Biochemist: Our surface is a helix edge with an acidic rim, together with the loop and strand that follow it, on a Roseobacter protein annotated as an Lrp/AsnC ligand binding domain-containing protein. The binder is a nanobody, and residues in both chains are counted straight along the sequence shown.
Target sequence: MTTCVFIQIRCTPGSTYRVAEEIALREIHSELYSTSGDFDLMMKVYIPQDADVGKYINDQLLDIKGIERSLTTMTFKVF
Starting nanobody: QVQLVESVGGLVQPGDSLRLSCAASGPSFDNLQMAWFRQVPGKEREFVSHIFWSGRALYADSVEGRFTISRDSAKRTVYLQMNTLAPEDTAAYYCAASIDPGRRVKRPESYDSWGQGTLVTVSS

Structure prediction before any mutation:
């Protein structure tokens, strides 16, 4: 069963579109939104079966310029 | 609304090259993401290539190294240079466009505008 997570990303000012483009280039997300508040992007990611969630996410975001921080929210149940 | 018009395709021999063009009319050409898809009768549209706002490109594994996508903002046109063509490349080729960054570029649903398609036939 594939695990679904949500990742909020805070970008360096002025870099949000560049970060979004890199996410698309790397094919990381299933959904990606620009958001208000403390973060600039919200993305939905399906984690491959048998993958270490933390390692997978870190590897996917490795070396993307313009990310100041991210916050991953695990999910448990879809209603 | 963006309108897209593909160049005429063609009939070529294996190993030949062909360049397709897609002229875009409407606002905001420099803000468009553009892509090429292809379709063989009886199958779903297959992703071929995408060019991002930055000019960076993404390719399907089956065409990487043989096809090149590029853009010319002055002519408001995106090109697909197809080298080393094989019978497996025979398809209707479609140009597609989207204004939004971050969409999943290999999915046809990510594109808001489509050309009418142009046939490329590589003889066997």
């Amino acid at each position: 069963m594939t695990t679904c997570v949500f990742i909020q990303i805070r970008c360096t000012p002025g870099s949000t579109y560049r970060v979004a483009e890199e996410i698309a280039l790397r094919e990381i997300h299933s959904e990606l939104y620009s958001t208000s508040g403390d973060f600039d992007l919200m993305m939905k990611v399906y984690i491959p079966q048998d993958a270490d969630v933390g390692k997978y996410i870190n590897d996917q975001l490795l070396d993307i310029k313009g990310i100041e921080r991210s916050l991953t929210t695990m999910t448990f149940k879809v209603f | 609304q963006v309108q897209l018009v593909e160049s005429v395709g063609g009939l070529v021999q294996p190993g030949d090259s062909l360049r397709l063009s897609c002229a875009a009319s409407g606002p905001s050409f420099d803000n468009l993401q553009m892509a090429w898809f292809r379709q063989v009768p009886g199958k779903e549209r297959e992703f071929v290539s995408h060019i991002f706002w930055s000019g960076r490109a993404l390719y399907a594994d089956s065409v990487e190294g043989r096809f090149t996508i590029s853009r010319d903002s002055a002519k408001r046109t995106v090109y697909l240079q197809m080298n080393t063509l094989a019978p497996e490349d025979t398809a209707a080729y479609y140009c597609a466009a989207s204004i939004d960054p971050g969409r999943r570029v290999k999915r046809p649903e990510s594109y808001d505008s489509w050309g009418q398609g142009t046939l490329v036939t590589v003889s066997s």
Which target residues make up that surface, and what kind of evidence do we have?

Structural biologist: The helix contributes Ala20, Glu21, Glu22, Ala24 and Leu25. The loops add Glu27 and His29, and the strands add Ser30, Glu31 and Leu32. So greasy patches sit among several negative charges. Poses and outcomes alike come from comparing a computer's ratings of modelled interfaces; nothing here is measured. The starting design, our first incumbent, has no pose the model is sure of.

Biochemist: Begin in CDR3 of the nanobody, with G102N. It gives a residue without a side chain a polar one. How does the variant do?

Structural biologist: It underperforms the incumbent in silico, so the starting design stays. Neither Gly102 nor Asn102 appears in a pose clear enough to read contacts from, so the structures offer no explanation.

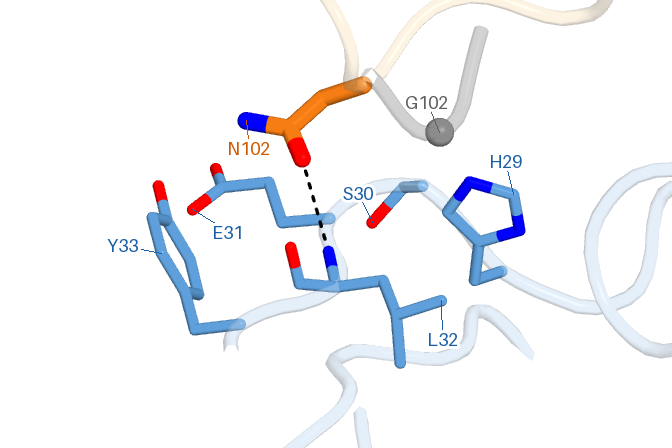
Close-up of G102N, with the old binder laid onto the new pose: old side chain gray, new one orange, and the target's His29, Ser30, Glu31, Leu32 and Tyr33 blue. Only one of the repeated predictions is pictured each time, with dashes for its possible hydrogen bonds; the text follows the consensus of the predictions, so the two can differ.

Biochemist: Now CDR2, with two mutations together: F52N and W53K. Two aromatic side chains become a polar one and a positively charged one.

Structural biologist: The pair underperforms in silico, and the starting design remains the incumbent. The pose is uncertain before and after. Losing two large aromatic groups may hurt, but the pairing hides which mutation matters.

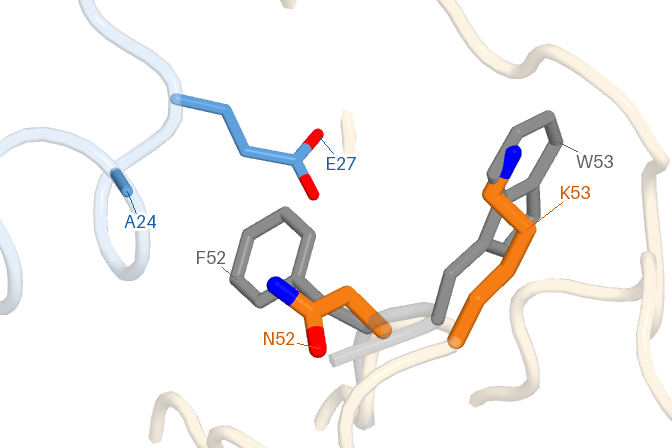
Close-up of F52N and W53K, with the old binder laid onto the new pose and the target's Ala24 and Glu27 drawn.

Biochemist: Further along CDR2, S54K and R56N come together. One adds a positive charge and the other removes one. Does the trade work?

Structural biologist: No, this variant also underperforms in silico and is not carried forward. There are no dependable contacts for either version. The total charge is unchanged, so if charge matters here, its placement might count, but that is only a guess.

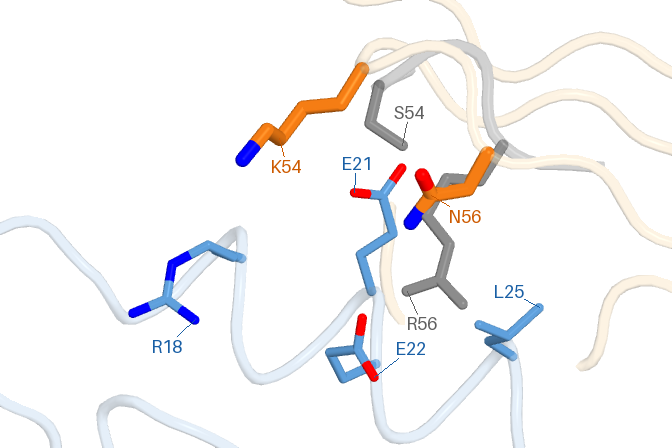
Close-up of S54K and R56N beside the target's Arg18, Glu21, Glu22 and Leu25.

Biochemist: Next, one mutation in each loop: F52L in CDR2 and P101G in CDR3. Phenylalanine becomes a smaller greasy residue, and proline becomes glycine.

Structural biologist: The double variant underperforms the incumbent in silico, so the starting design holds its place. Again the model commits to no pose. Both mutations remove side-chain bulk, which may leave less to bury, and neither can be blamed alone.

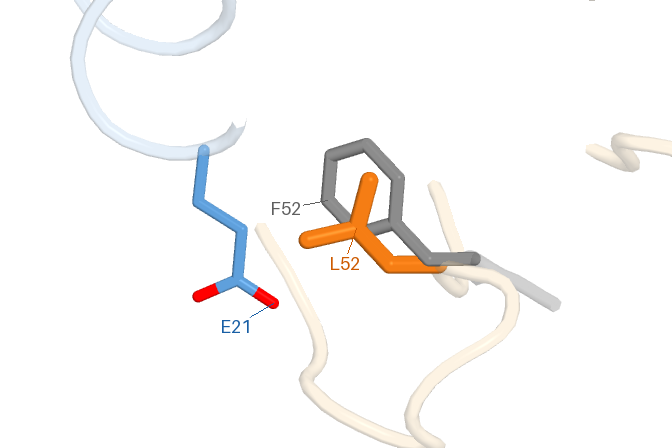
Close-up of F52L, with the old binder laid onto the new pose and the target's Glu21 drawn.

Biochemist: Back to position 54 in CDR2, this time alone: S54D, a small polar residue exchanged for a negatively charged one.

Structural biologist: S54D underperforms in silico, and the incumbent is unchanged. No contact can be read with confidence on either side of the change. Still, the target surface is rich in glutamates, so an added negative charge would plausibly be repelled.

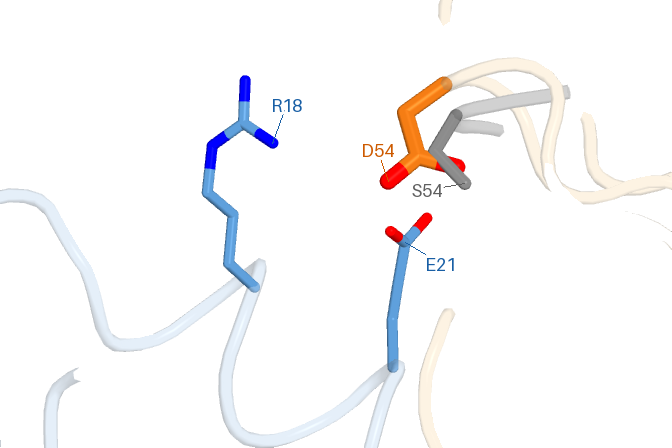
Close-up of S54D beside the target's Arg18 and Glu21.

Biochemist: And S54T at the same site? It keeps the hydroxyl group and adds only a methyl.

Structural biologist: Even that mild change underperforms in silico, leaving the starting design as the incumbent. With no settled pose for Ser54 or Thr54, the contacts don't tell us why. The extra bulk is the obvious chemical difference, but its effect can't be seen.

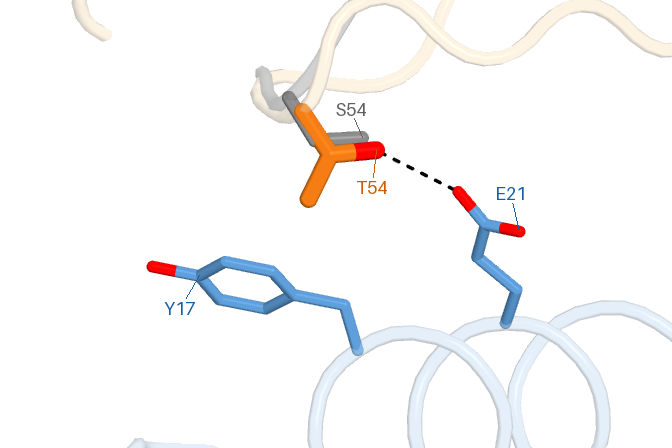
Close-up of S54T, with the old binder laid onto the new pose and the target's Tyr17 and Glu21 drawn.

Biochemist: Move to the later part of CDR3 for K106R. Both side chains are long and positively charged.

Structural biologist: K106R outperforms the starting design in silico and becomes the incumbent. Lys106 had no reliable pose, whereas Arg106 lies against the target's Glu27 and forms a salt bridge with it. Opposite charges suit each other here. Lysine carries the same charge, though, so charge alone doesn't account for the gain.

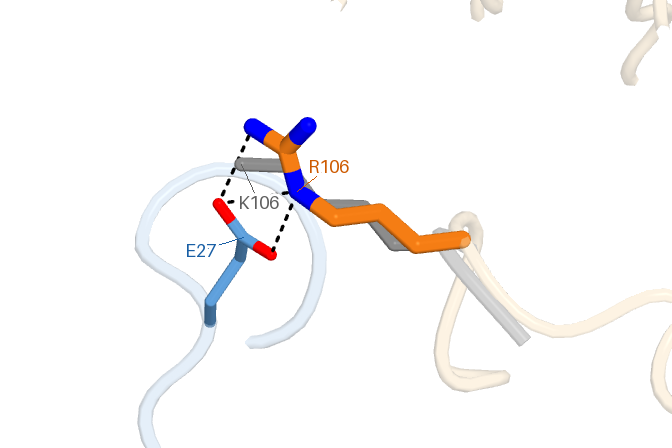
Close-up of K106R beside the target's Glu27.

Biochemist: With Arg106 in place, two CDR3 mutations arrive together: P101F and R104S. One brings in a large aromatic ring, and the other gives up a long charged side chain.

Structural biologist: The pair outperforms in silico, and both mutations are carried forward. Pro101 rested on the target's Tyr17 and Ala20. Phe101 instead covers Ala20, Glu21, Ala24 and Leu32, and its backbone hydrogen-bonds to His29.

Arg104 had lain against His29 and Ser30, while Ser104 only grazes Ser30. Nearby, Gly102 gives up a backbone hydrogen bond to His29 and gains a backbone-to-backbone one with Leu32. A large greasy ring plausibly suits the alanines and leucine, but this variant can't divide the credit between its two mutations.

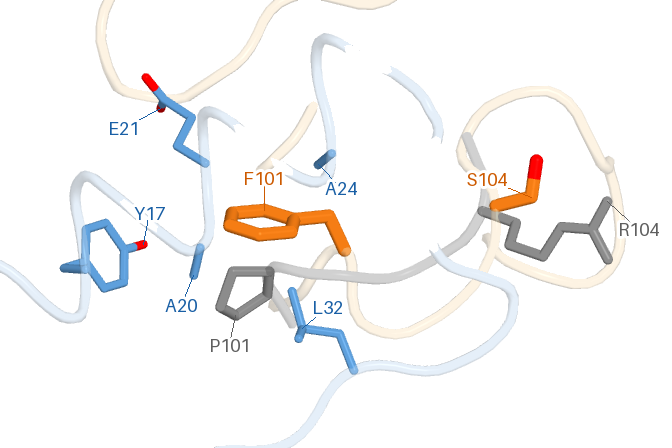
Close-up of P101F and R104S, with the old binder laid onto the new pose and the target's Tyr17, Ala20, Glu21, Ala24 and Leu32 drawn.

Biochemist: F52L returns against this new incumbent, now joined by S98L near the start of CDR3. Does leucine serve at 52 in this setting?

Structural biologist: The double variant far underperforms in silico, so the incumbent stays. Phe52 had been resting on the target's Glu21, Ala24 and Leu25, and Ser98 had no lasting contact. With both leucines, the model loses confidence in the pose. The smaller, non-aromatic side chain at 52 may cover the helix less well, though S98L could share the blame.

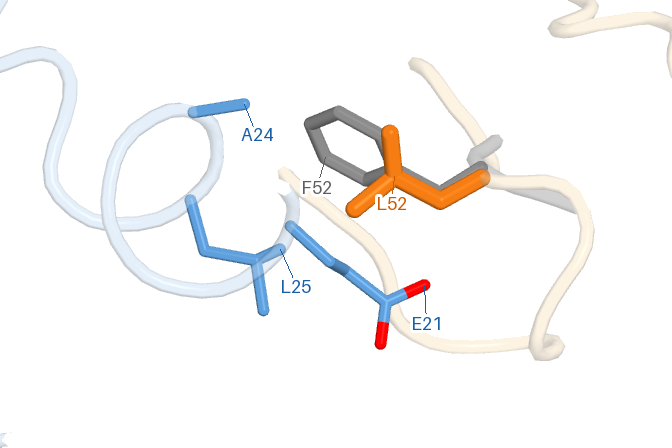
Close-up of F52L beside the target's Glu21, Ala24 and Leu25.

Biochemist: Next, R106Y on its own. It swaps the charged side chain in CDR3 for an aromatic one with a hydroxyl group.

Structural biologist: R106Y far underperforms in silico and is set aside. Arg106 had its salt bridge with the target's Glu27, whereas Tyr106 comes with no pose to trust. Tyrosine is normally uncharged, so it can't replace that salt bridge, which is a likely part of the loss.

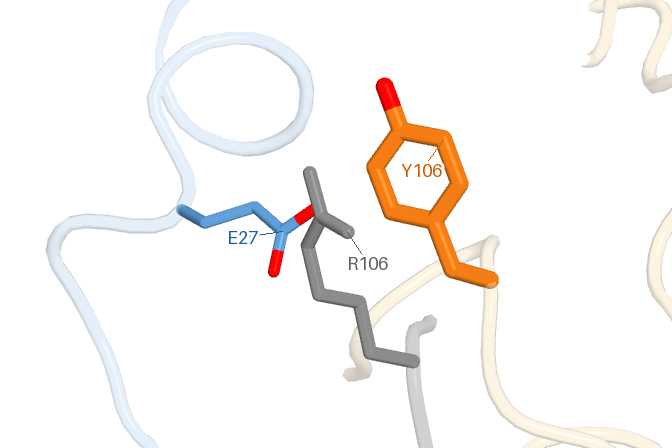
Close-up of R106Y beside the target's Glu27.

Biochemist: G102N gets a second hearing, now with Arg106, Phe101 and Ser104 around it. How does it compare?

Structural biologist: This time it performs about level with the incumbent in silico, so Gly102 is kept. Both residues make the backbone-to-backbone hydrogen bond with the target's Leu32. Asn102 adds a backbone hydrogen bond to His29, a side-chain one to the backbone of Leu32, and contact with Tyr33. The extra contacts bring no predicted gain, and the structures don't show why.

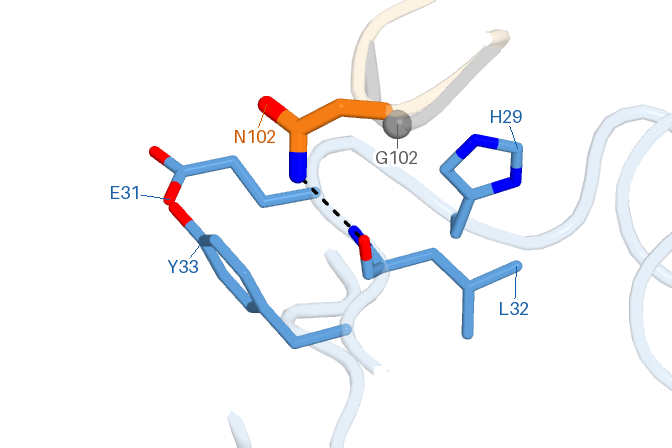
Close-up of G102N beside the target's His29, Glu31, Leu32 and Tyr33.

Biochemist: Now G102R with R106H, both in CDR3. A long charged side chain appears at one site, and arginine gives way to histidine at the other.

Structural biologist: The pair far underperforms in silico, and the incumbent stands. Gly102's bond with the target's Leu32 and Arg106's salt bridge with Glu27 were both in the earlier pose; the new one is too uncertain to read. Histidine is shorter and usually less charged than arginine, so a weaker match to Glu27 is plausible. The bulk of Arg102 may matter too, and the two effects can't be separated.

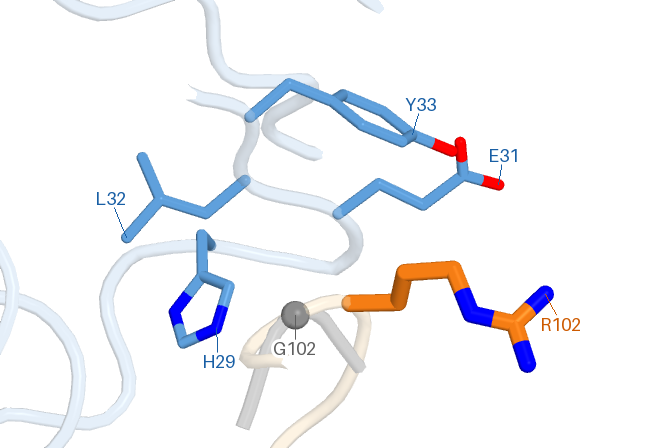
Close-up of G102R beside the target's His29, Glu31, Leu32 and Tyr33.

Biochemist: What about F101H alone? Histidine is also aromatic, but smaller and more polar.

Structural biologist: F101H far underperforms in silico, so Phe101 remains. Phe101 covered the target's Ala20, Glu21, Ala24 and Leu32 and had its backbone hydrogen bond to His29. No trustworthy pose exists for His101. A more polar ring is probably a poorer partner for those alanines and that leucine.

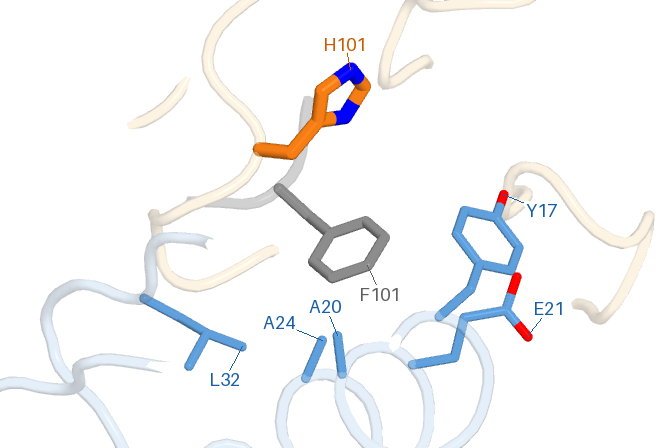
Close-up of F101H beside the target's Tyr17, Ala20, Glu21, Ala24 and Leu32.

Biochemist: Then F52V in CDR2 with R103S in CDR3. Both replacements are shorter than the originals.

Structural biologist: Together they far underperform the incumbent in silico and are dropped. Phe52 had the broader role, lying on the target's Glu21, Ala24 and Leu25, while Arg103 made only light contact with His29 and Ser30. The variant's own pose is uncertain. Valine's smaller size may be costly, but R103S was never tried alone.

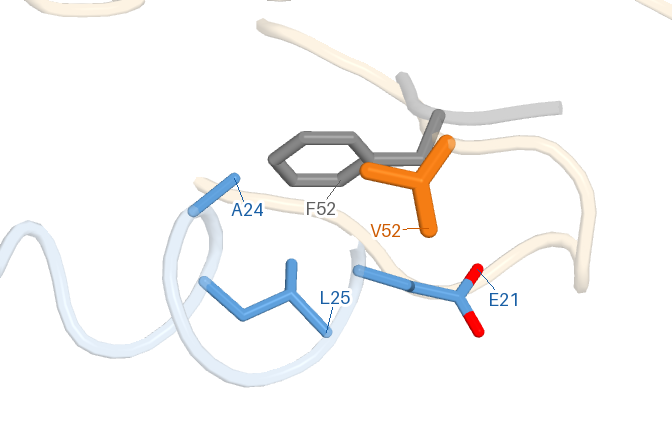
Close-up of F52V beside the target's Glu21, Ala24 and Leu25.

Biochemist: F52N now comes without a partner. Can a small polar side chain work there?

Structural biologist: F52N far underperforms in silico, and the incumbent is unchanged. Here the loss belongs to position 52 alone. Phe52's contacts with the target's Glu21, Ala24 and Leu25 give way to a pose the model can't settle. Asparagine is smaller and polar, so it likely offers little to Ala24 and Leu25.

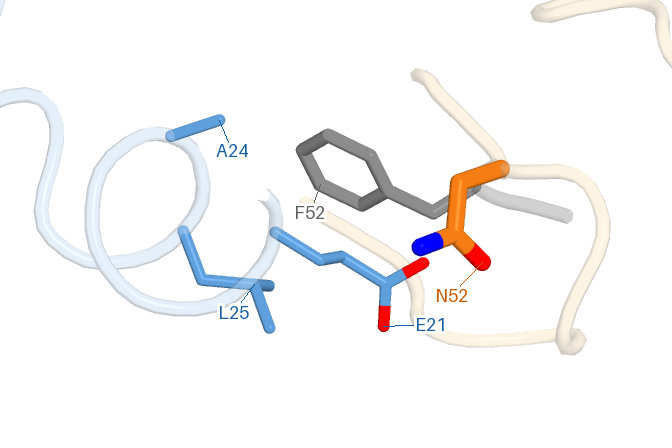
Close-up of F52N, with the variant laid onto the earlier design's pose and the target's Glu21, Ala24 and Leu25 drawn.

Biochemist: Next door in CDR2 is W53T, which replaces a very large aromatic residue with a small polar one.

Structural biologist: W53T outperforms in silico and becomes the new incumbent. Trp53 only brushed the target's Tyr17 and Glu21, and Thr53 touches Glu21 just as lightly. With so little contact to lose, a smaller side chain may cost little, but the contacts don't explain why it does better.

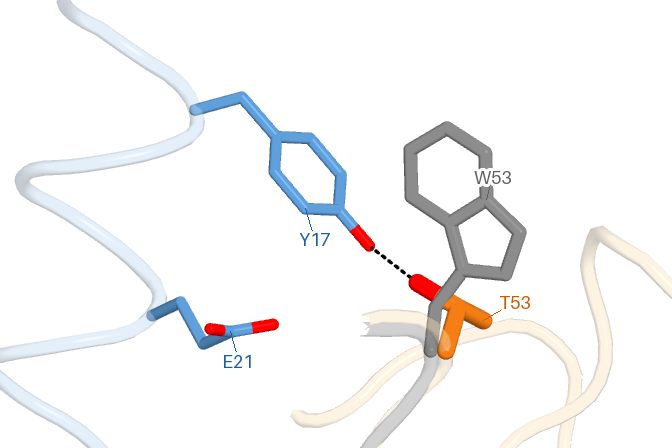
Close-up of W53T beside the target's Tyr17 and Glu21.

Biochemist: With Thr53 in place, F52V is tried alone. Valine is still greasy, just smaller and not aromatic.

Structural biologist: F52V far underperforms in silico, so Phe52 stays. This pose can be read. Val52 still meets the target's Glu21 and Leu25 but loses Ala24, and the nanobody's Leu58 lets go of Leu25. Thr53 gains a hydrogen bond to Glu21, which does not make up for it. The smaller side chain probably covers too little of the helix.

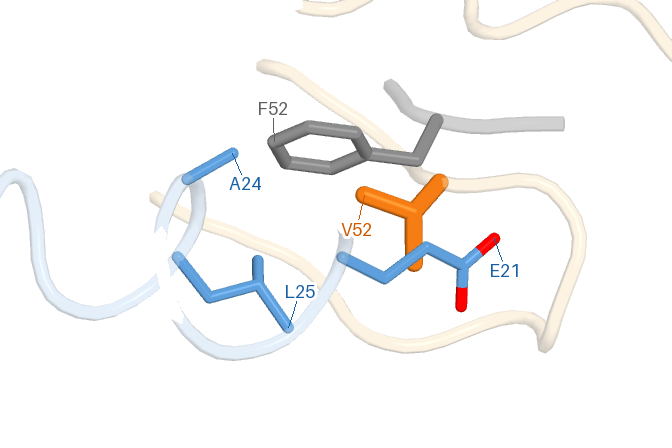
Close-up of F52V beside the target's Glu21, Ala24 and Leu25.

Biochemist: Now F52Y with R106L. The first keeps an aromatic ring and adds a hydroxyl; the second trades charge for grease.

Structural biologist: The pair far underperforms in silico, and neither mutation is kept. The incumbent's Phe52 contacts with the helix and Arg106 salt bridge with Glu27 are replaced by an unsure pose. Leucine can't form a salt bridge, so R106L is a plausible culprit, but F52Y can't be cleared or convicted.

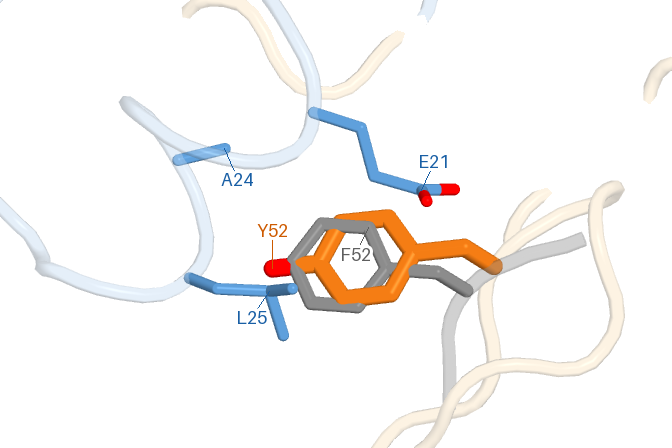
Close-up of F52Y beside the target's Glu21, Ala24 and Leu25.

Biochemist: F101P puts the original proline back in CDR3, while Ser104 stays. What does that show?

Structural biologist: F101P far underperforms in silico, so the incumbent keeps Phe101. Pro101 holds no lasting contact with the target, while Phe101 covers Ala20, Glu21, Ala24 and Leu32 and has its backbone bond to His29. With Ser104 constant, the difference comes from position 101, where proline's smaller side chain probably offers too little greasy surface.

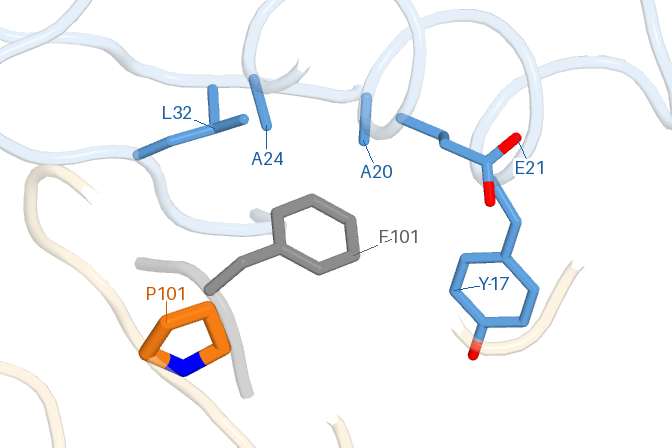
Close-up of F101P beside the target's Tyr17, Ala20, Glu21, Ala24 and Leu32.

Biochemist: Which design finishes as the overall best, and what does it carry?

Structural biologist: It is the incumbent set by W53T, which also carries K106R, P101F and R104S. It far outperforms the starting design in silico, with moderate confidence in its predicted interface.
Final nanobody: QVQLVESVGGLVQPGDSLRLSCAASGPSFDNLQMAWFRQVPGKEREFVSHIFTSGRALYADSVEGRFTISRDSAKRTVYLQMNTLAPEDTAAYYCAASIDFGRSVRRPESYDSWGQGTLVTVSS

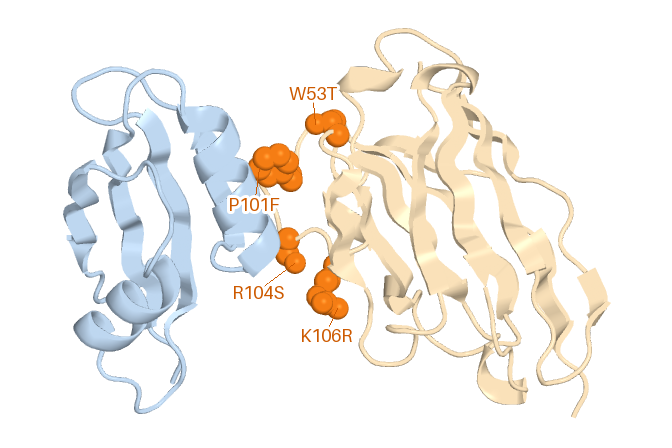
The whole final complex, with the target pale blue, the nanobody pale orange and the side chains that differ from the start shown as orange spheres.

Biochemist: So what does this target want from a binder?

Structural biologist: The predictions favor two greasy aromatic anchors. Phe52 lies on the target's Glu21, Ala24 and Leu25. Asparagine and valine each fail there alone, and leucine and tyrosine appear only in losing pairs. Phe101 covers Ala20, Glu21, Ala24 and Leu32, where histidine and proline are far weaker. Small or polar replacements at either anchor are best avoided.

Biochemist: And the acidic rim?

Structural biologist: It favors positive charge in the right places. Arg106 pairs with the target's Glu27. Lysine there ranks lower and tyrosine much lower, while histidine and leucine were tested only beside other changes. In CDR2, Arg56 bridges Glu21 and Glu22 and also touches Leu25. Its one replacement, asparagine, came with S54K, so its own value is likely but unproven.

Biochemist: What of the smaller positions?

Structural biologist: Ser54 hydrogen-bonds to the target's Glu21, and the predictions favor leaving it: aspartate and threonine both rank lower, though they were tried before any clear pose existed. Leu58 rests on Leu25 and Glu27, but was never changed. Gly102 bonds to Leu32 through its backbone; asparagine is tolerated in the later design, while arginine fell in a pair. At 53, threonine is favored over tryptophan, so a large side chain isn't needed everywhere. Ser104 arrived with Phe101, so its own contribution remains open.